Reading a Nanobody Interface One Mutation at a Time

Target, a nucleotidyltransferase domain-containing protein from bacteria: MGESSTSPTIVSRWLQSLPALLRRRHVSAAYLFGSWARGDADALSDVDLIVVAPSTRPFVDRFRDYPELLRSPVGIDLLIYTPEEFSRERRRNRFVRHAVREARRLV
Starting binder, a nanobody: QVQLQESGGGLVQAGGSLRLSCAASGSVSSITGMGWYRQAPGKQREFVAISIAALRIYAGSVKGRFTISRDNAKNTVYLQMNSLEPEDTAVYYCNVRPRGVEYWGQGTQVTVSA

Nucleotidyltransferases are enzymes that transfer nucleotides onto other molecules. Every structure here is a computer model and every outcome a computed score, not a measurement. Residues are numbered sequentially along each chain, so binder numbers may differ from standard antibody schemes.

The site on the target combines a greasy surface with an acidic one. Phe59, Val60, Phe63, Leu69, Leu70, Ile76 and Leu78 supply the greasy part; Asp46, Asp48 and Asp77 supply the negative charge. The starting nanobody meets it mostly with CDR2. Binder Ile52, Leu55 and Ile57 lie against the greasy residues, while Arg56 forms salt bridges with target Asp46 and Asp77. Ala54 and Arg56 also make backbone hydrogen bonds to the target strand at Ile76 and Leu78. From the framework, Phe47 touches Phe59 and Val60, and Lys63 pairs with Asp48 and Asp77.

Each mutant is made from the template, the best-scoring design so far, and replaces it only by scoring above it.

1. The first mutant changes three CDR2 residues: Ile50Val/Ile52Leu/Arg56Ile. It scores far below the template, which stays. In the template, Arg56 holds Asp46 and Asp77 through salt bridges; isoleucine in its place keeps no steady contact. Leu52 loses Phe63 and Leu70 and only grazes Leu79, and residue 50 merely brushes Val60 either way. An uncharged side chain cannot pair with the aspartates, which probably contributes, but the binder also shifts its pose, and three mutations together leave the blame unassigned.

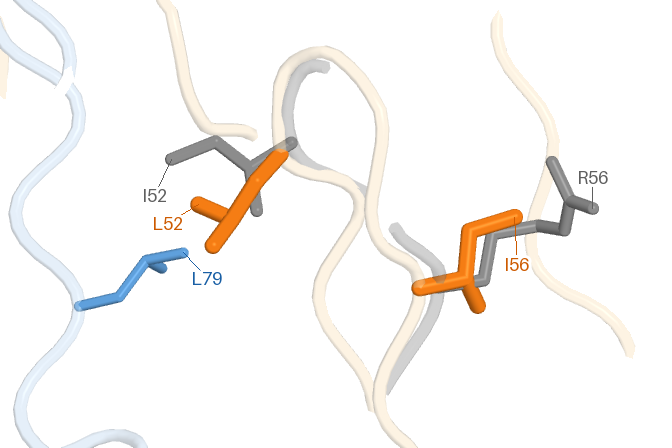
Close-up of Arg56Ile and Ile52Leu, with the old binder laid onto the new pose: old side chains gray, new ones orange, and target Leu79 blue. Here and below, any dashes link polar atoms that lie close in one sampled model; the text follows the consensus of the predictions, so the two can differ.

2. The next mutant is Ala53Gln/Leu55Val/Arg56Trp, again all in CDR2. Predicted binding is far weaker, and the template is kept. Before the change, Ala53 touches Leu70, Leu55 fills a greasy patch from Phe63 to Leu78, and Arg56 pairs with the two aspartates. Afterwards the model does not settle on a trustworthy arrangement, so no new contacts can be read. Tryptophan is large but uncharged, a likely handicap beside acidic residues, though the other two mutations may share the cost.

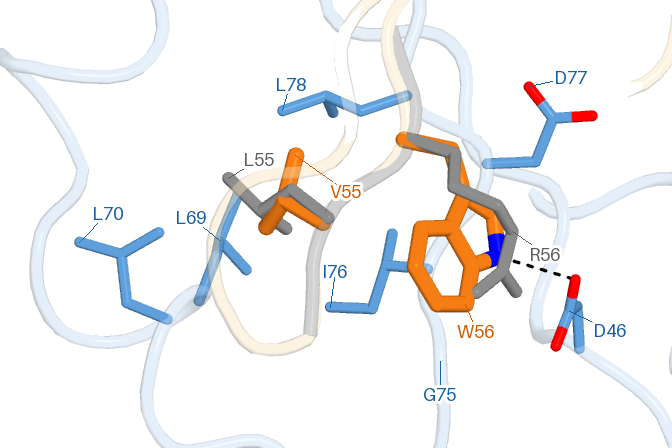
Close-up of Arg56Trp and Leu55Val near target Asp46, Leu69, Leu70, Gly75, Ile76, Asp77 and Leu78.

3. A single mutation follows in CDR2, Ile52Thr. Predicted affinity falls, so the template does not change. Ile52 rests on target Phe63 and Leu70; Thr52 keeps Phe63 but loses Leu70. Neighbouring Ile57 picks up Phe59, which does not make up the difference. Threonine is smaller and more polar than isoleucine, and so probably suits this greasy spot less well.

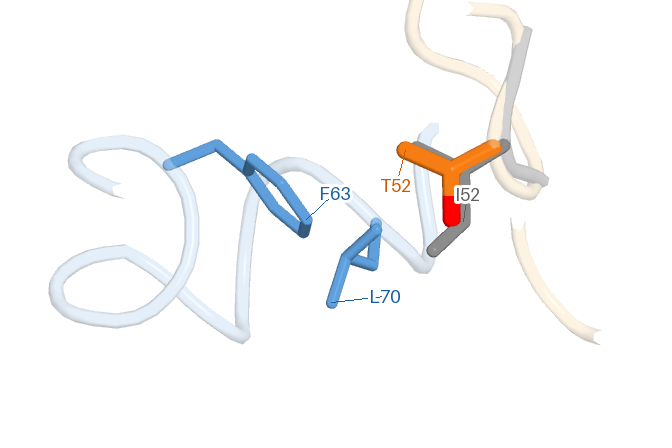
Close-up of Ile52Thr with target Phe63 and Leu70.

4. The same position now receives a different greasy residue, Ile52Leu. This mutation is expected to hurt, and the template remains in place. Leu52 still reaches both Phe63 and Leu70, but neighbouring Ala53 loses its own contact with Leu70. Leucine has the same size and greasiness as isoleucine but a different shape, which may disturb the local packing; the contacts offer no fuller explanation.

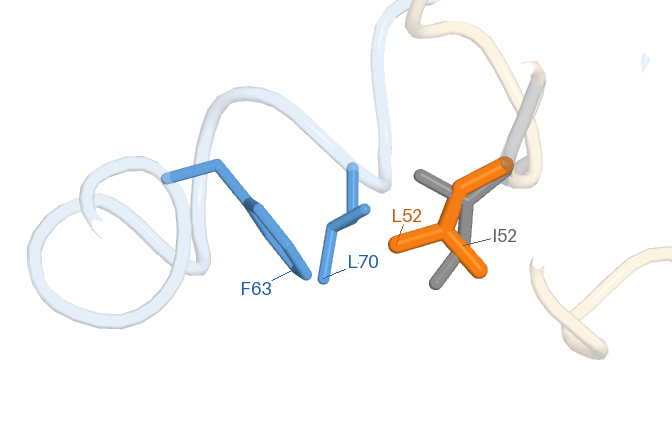
Close-up of Ile52Leu with target Phe63 and Leu70.

5. Three CDR2 residues change together in Leu55Phe/Ile57Ser/Tyr58Val. The mutant scores below the template and is set aside. Leu55 originally covers Phe63, Leu69, Leu70, Ile76 and Leu78; Phe55 lands instead on Phe59, Leu79 and Phe95 in a shifted pose. Ser57 loses the contacts of Ile57 with Phe63 and Leu78, and Val58 loses Tyr58's contact with Asp77. Small, polar serine is probably a poor replacement on a greasy surface, but the mutations cannot be judged separately.

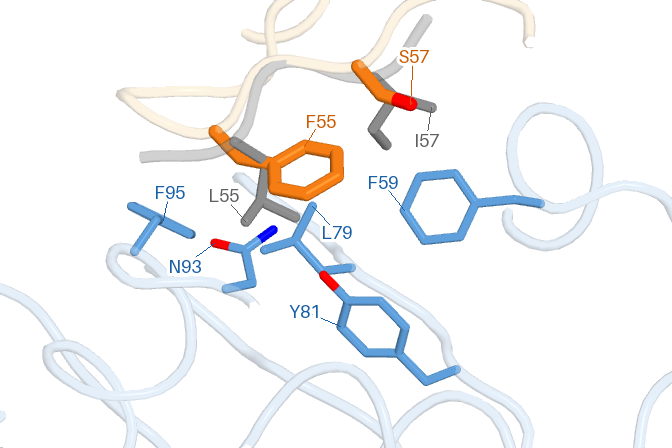
Close-up of Leu55Phe and Ile57Ser, the old binder laid onto the new pose, with target Phe59, Leu79, Tyr81, Asn93 and Phe95.

6. Leu55Val tests position 55 alone. The mutant scores level with the template, which is therefore retained. Val55 keeps Leu69, Leu70 and Leu78 but gives up Phe63 and Ile76, while Ile57 gains Phe59. Valine is shorter yet still greasy, which may be why the loss of reach costs so little in the prediction.

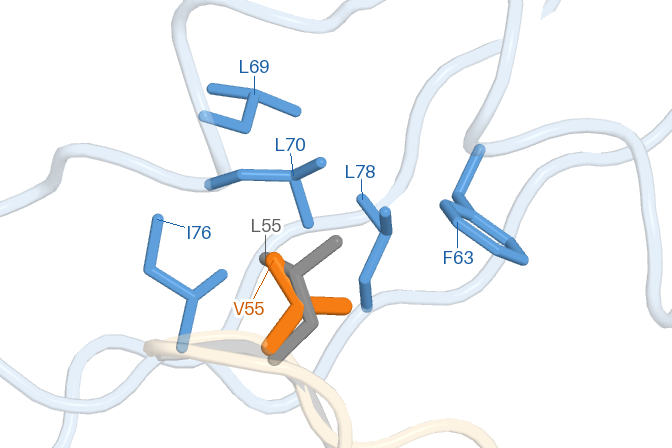
Close-up of Leu55Val with target Phe63, Leu69, Leu70, Ile76 and Leu78.

7. Attention moves to CDR3 with Pro98Leu. Predicted binding is stronger, and this mutant becomes the template. Neither Pro98 nor Leu98 has a steady contact with the target. Elsewhere, Ile57 gains Phe59, while Ile52 loses Leu70 and Tyr58 loses its firm contact with Asp77. These mixed changes do not explain the gain; an indirect effect through the binder's own loops is possible but not shown.

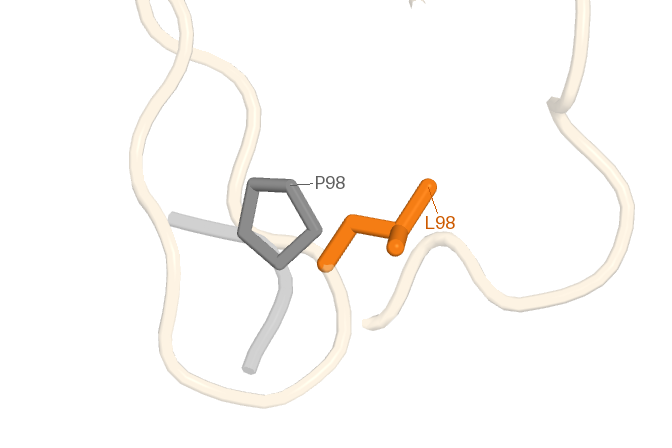
Close-up of Pro98Leu, where no target residue is close enough to be drawn.

8. Back in CDR2, the new template receives Ala54Pro. The mutation is predicted to boost binding, and Pro54 is carried forward. Ala54 touches target Ser72 and makes a backbone hydrogen bond with Ile76. Pro54 keeps both and adds contact with Leu70. The larger nonpolar side chain probably helps by covering more of that leucine.

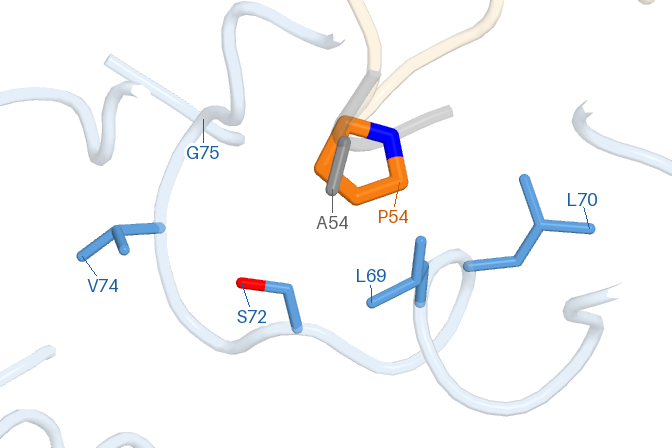
Close-up of Ala54Pro with target Leu69, Leu70, Ser72, Val74 and Gly75.

9. The next mutant combines Pro54Phe/Arg56His/Ile57Met. It scores far below the template, which stays. Phe54 leaves Leu70 and Ser72 for Phe95, and the backbone bond to Ile76 disappears. His56 has no steady contact where Arg56 held Asp46 and Asp77, and Met57 trades Phe63 for Val60 while keeping Phe59. The pose changes too. Histidine is a shorter and less reliably charged partner for aspartate, a plausible part of the loss, but no single mutation can be blamed.

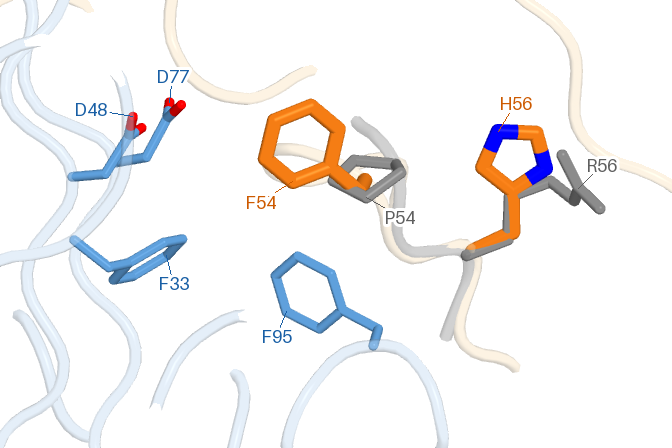
Close-up of Pro54Phe and Arg56His, the old binder laid onto the new pose, with target Phe33, Asp48, Asp77 and Phe95.

10. Tyr58Asp is a single mutation near the end of CDR2. Predicted affinity falls sharply, and the template is unchanged. Tyr58 only grazes Phe59, Asp77, Leu78 and Leu79, so little contact is at stake. With Asp58, however, the model no longer gives a dependable arrangement. A negative charge close to target Asp77 is likely to be repelled, which would fit so large a drop.

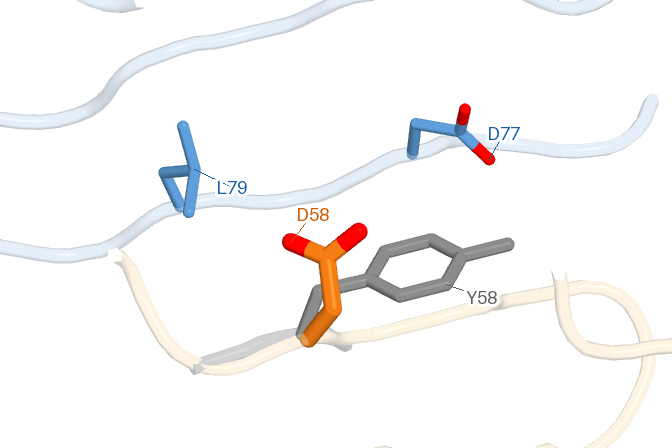
Close-up of Tyr58Asp, the mutant laid onto the earlier design's pose, with target Asp77 and Leu79.

11. Position 54 is tested alone with Pro54Gly. This is expected to hurt badly, so Pro54 stays in the template. Pro54 touches Leu70 and Ser72 and shares a backbone hydrogen bond with Ile76; Gly54 retains no steady contact. Glycine has no side chain to cover Leu70 and leaves the loop more flexible, and either could contribute.

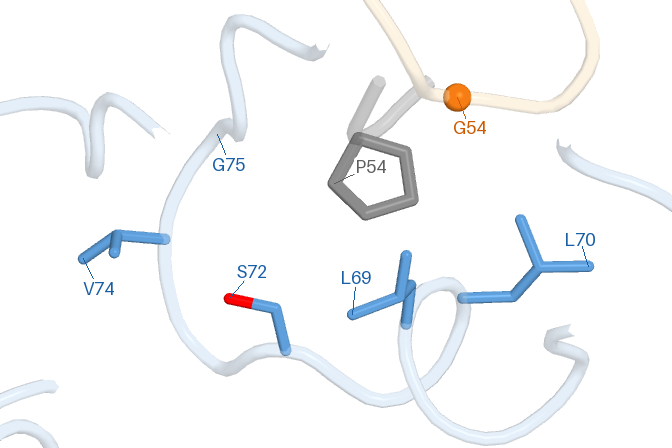
Close-up of Pro54Gly with target Leu69, Leu70, Ser72, Val74 and Gly75.

12. Arg56Ser changes only the CDR2 arginine. Predicted binding is far weaker, and the template holds. Arg56 pairs with Asp46 and Asp77 and makes backbone hydrogen bonds with Ile76 and Leu78. Ser56 makes no steady contact, and the binder takes a different pose. Serine is polar but short and uncharged, so it probably cannot replace the attraction to the two aspartates.

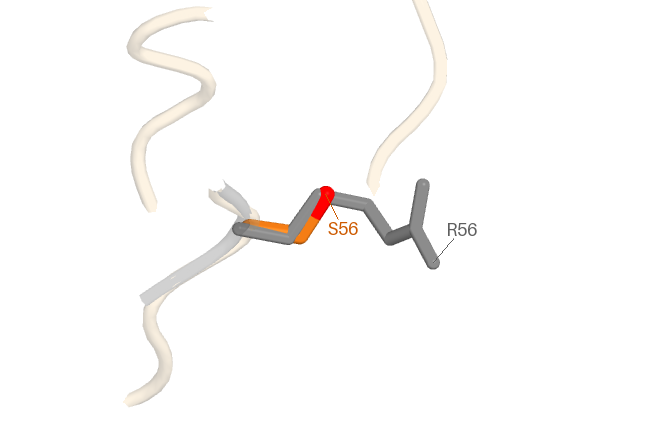
Close-up of Arg56Ser, the old binder laid onto the new pose, with no target residue close enough to be drawn.

13. Three CDR2 mutations come together in Ile52Val/Arg56Asp/Ala59Leu. The mutant scores far below the template and is dropped. In the template, Ile52 touches Phe63, Arg56 pairs with the aspartates, and Ala59 just grazes Phe59. No reliable arrangement emerges for the mutant. Asp56 puts a negative charge where the target is already negative, a probable source of repulsion, though the effects of Val52 and Leu59 remain hidden.

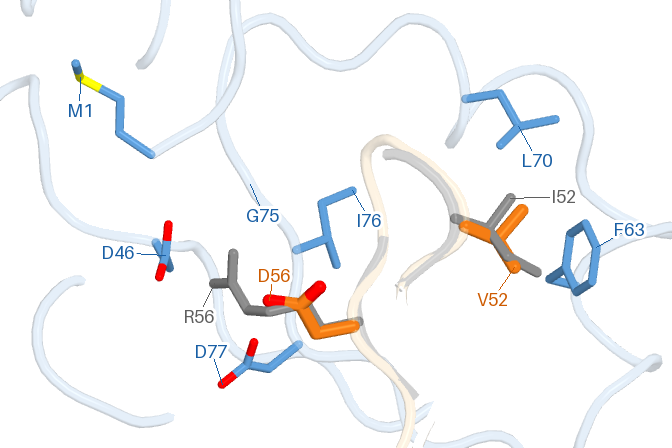
Close-up of Arg56Asp and Ile52Val, the mutant laid onto the earlier design's pose, with target Met1, Asp46, Phe63, Leu70, Gly75, Ile76 and Asp77.

14. Leu55Ile/Ile57Val/Tyr58Leu exchanges three CDR2 side chains for other greasy ones. Together they are predicted to diminish binding, and the template stays. Ile55 keeps most of Leu55's contacts but loses Ile76; Val57 keeps Phe59 but loses Phe63; Leu58 still grazes Phe59 and Leu79. Arg56 also loses its packing against Asp46. Valine's smaller size may account for the lost Phe63 contact, but the individual costs are not separated.

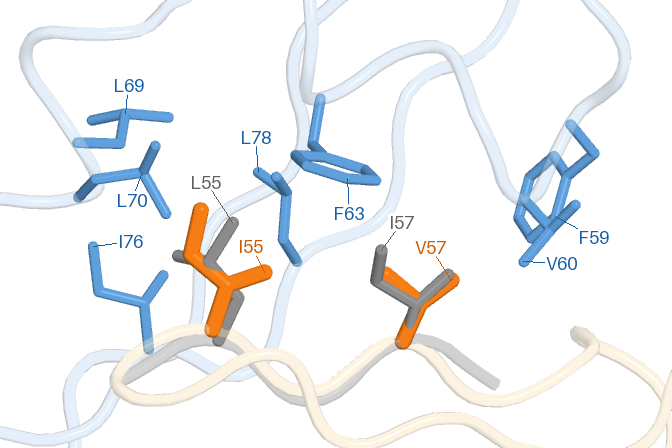
Close-up of Leu55Ile and Ile57Val with target Phe59, Val60, Phe63, Leu69, Leu70, Ile76 and Leu78.

15. Arg56Ala trims the arginine to a small nonpolar side chain. Predicted affinity falls steeply, and Arg56 remains in the template. The salt bridges with Asp46 and Asp77 go, as do the backbone hydrogen bonds with Ile76 and Leu78, and the pose changes. Alanine has neither the charge nor the length to reach the aspartates, which probably underlies the loss.

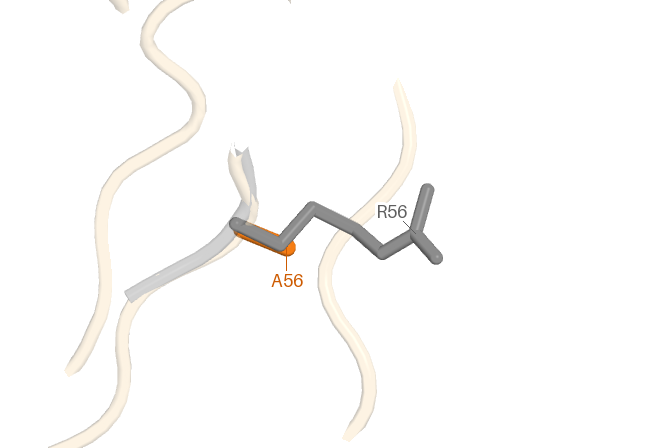
Close-up of Arg56Ala, the old binder laid onto the new pose, with no target residue close enough to be drawn.

16. The next mutant carries Ile52Trp/Leu55Trp/Arg56Glu. It scores far below the template, which is kept. Ile52 and Leu55 originally cover greasy target residues, and Arg56 pairs with Asp46 and Asp77. The mutant's placement is too uncertain to show what replaces them. Glutamate reverses the charge beside two aspartates and is likely to be repelled, but the two bulky tryptophans may also do harm.

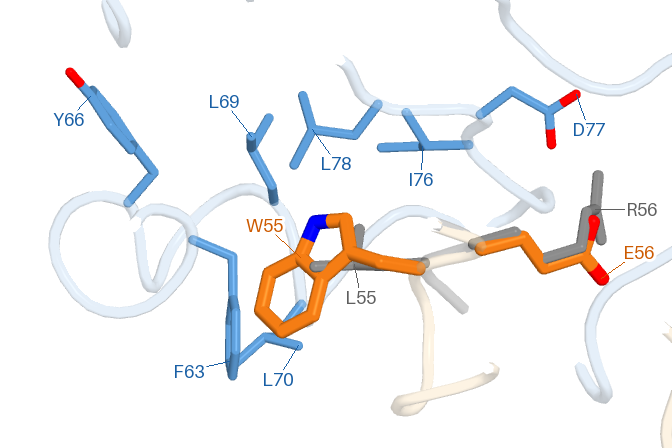
Close-up of Leu55Trp and Arg56Glu, the mutant laid onto the earlier design's pose, with target Phe63, Tyr66, Leu69, Leu70, Ile76, Asp77 and Leu78.

17. Ile52Leu returns, now on a template with Leu98 and Pro54. It scores about the same as the template, so Ile52 is retained. Both side chains touch Phe63. Since the two are equally greasy, a near tie is reasonable; the drop seen in the starting design suggests that the surroundings matter, though the contacts do not say how.

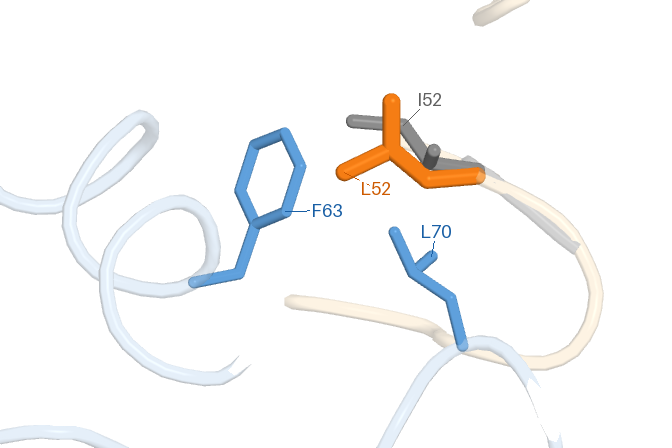
Close-up of Ile52Leu on the later template, with target Phe63 and Leu70.

18. This mutant joins Val28Ile in CDR1 with two CDR2 mutations, Tyr58Thr/Ala59His. It scores above the template and replaces it. Residue 28 has no steady target contact before or after. Thr58 still grazes Phe59, Leu78 and Leu79 but no longer Asp77, while His59 turns Ala59's light touch on Phe59 into firmer packing. Arg56 loses its packing on Asp46. The aromatic ring of histidine may suit Phe59, but the gain belongs to the three mutations together.

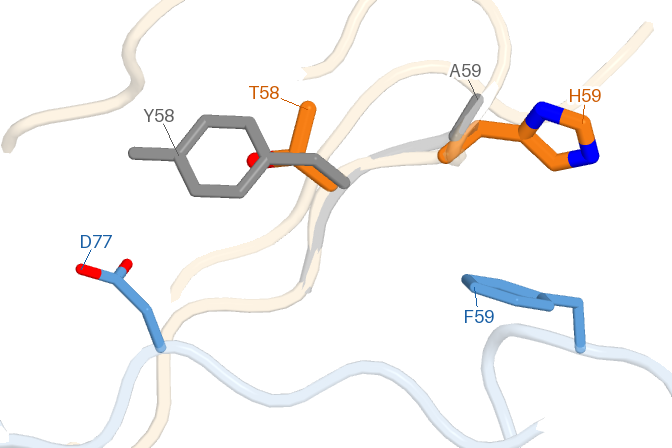
Close-up of Tyr58Thr and Ala59His with target Phe59 and Asp77.

The last mutant is the best design overall, predicted to bind far more strongly than the start. It carries Val28Ile, Ala54Pro, Tyr58Thr, Ala59His and Pro98Leu: QVQLQESGGGLVQAGGSLRLSCAASGSISSITGMGWYRQAPGKQREFVAISIAPLRITHGSVKGRFTISRDNAKNTVYLQMNSLEPEDTAVYYCNVRLRGVEYWGQGTQVTVSA

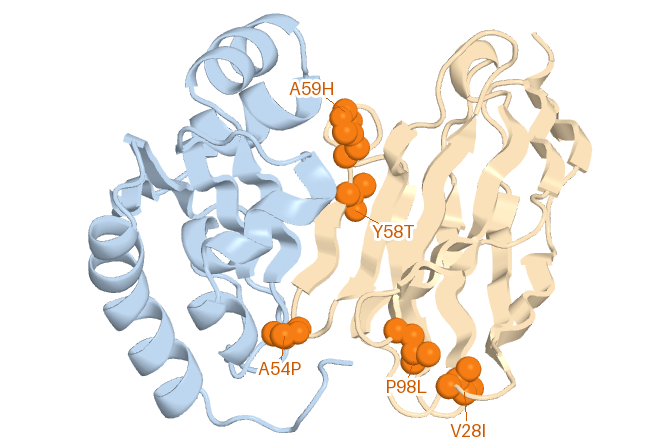
The whole final complex, target pale blue and binder pale orange, with the side chains that differ from the start as orange spheres.

What this target wants from a binder

The predictions favor a positive charge at the center of CDR2. Arg56 faces Asp46 and Asp77, and both single replacements, serine and alanine, are predicted to cost a great deal. Every combination that removes it also falls far, though its partners share the blame. Lysine is untested here.

Around it, the predictions favor greasy side chains of moderate size. Position 52 prefers isoleucine to threonine, with leucine worse or equal depending on the template. Position 55 accepts leucine or valine; isoleucine, phenylalanine and tryptophan appear only in losing combinations. Ile57 covers Phe59 and Phe63, but its replacements are never tested alone.

At position 54, proline is favored over both alanine and glycine. At 58, aspartate is best avoided near Asp77, while threonine is tolerated in a winning combination. Histidine at 59 looks promising against Phe59 but is not isolated. Leu98 helps without touching the target, a reminder that contacts do not explain every predicted gain.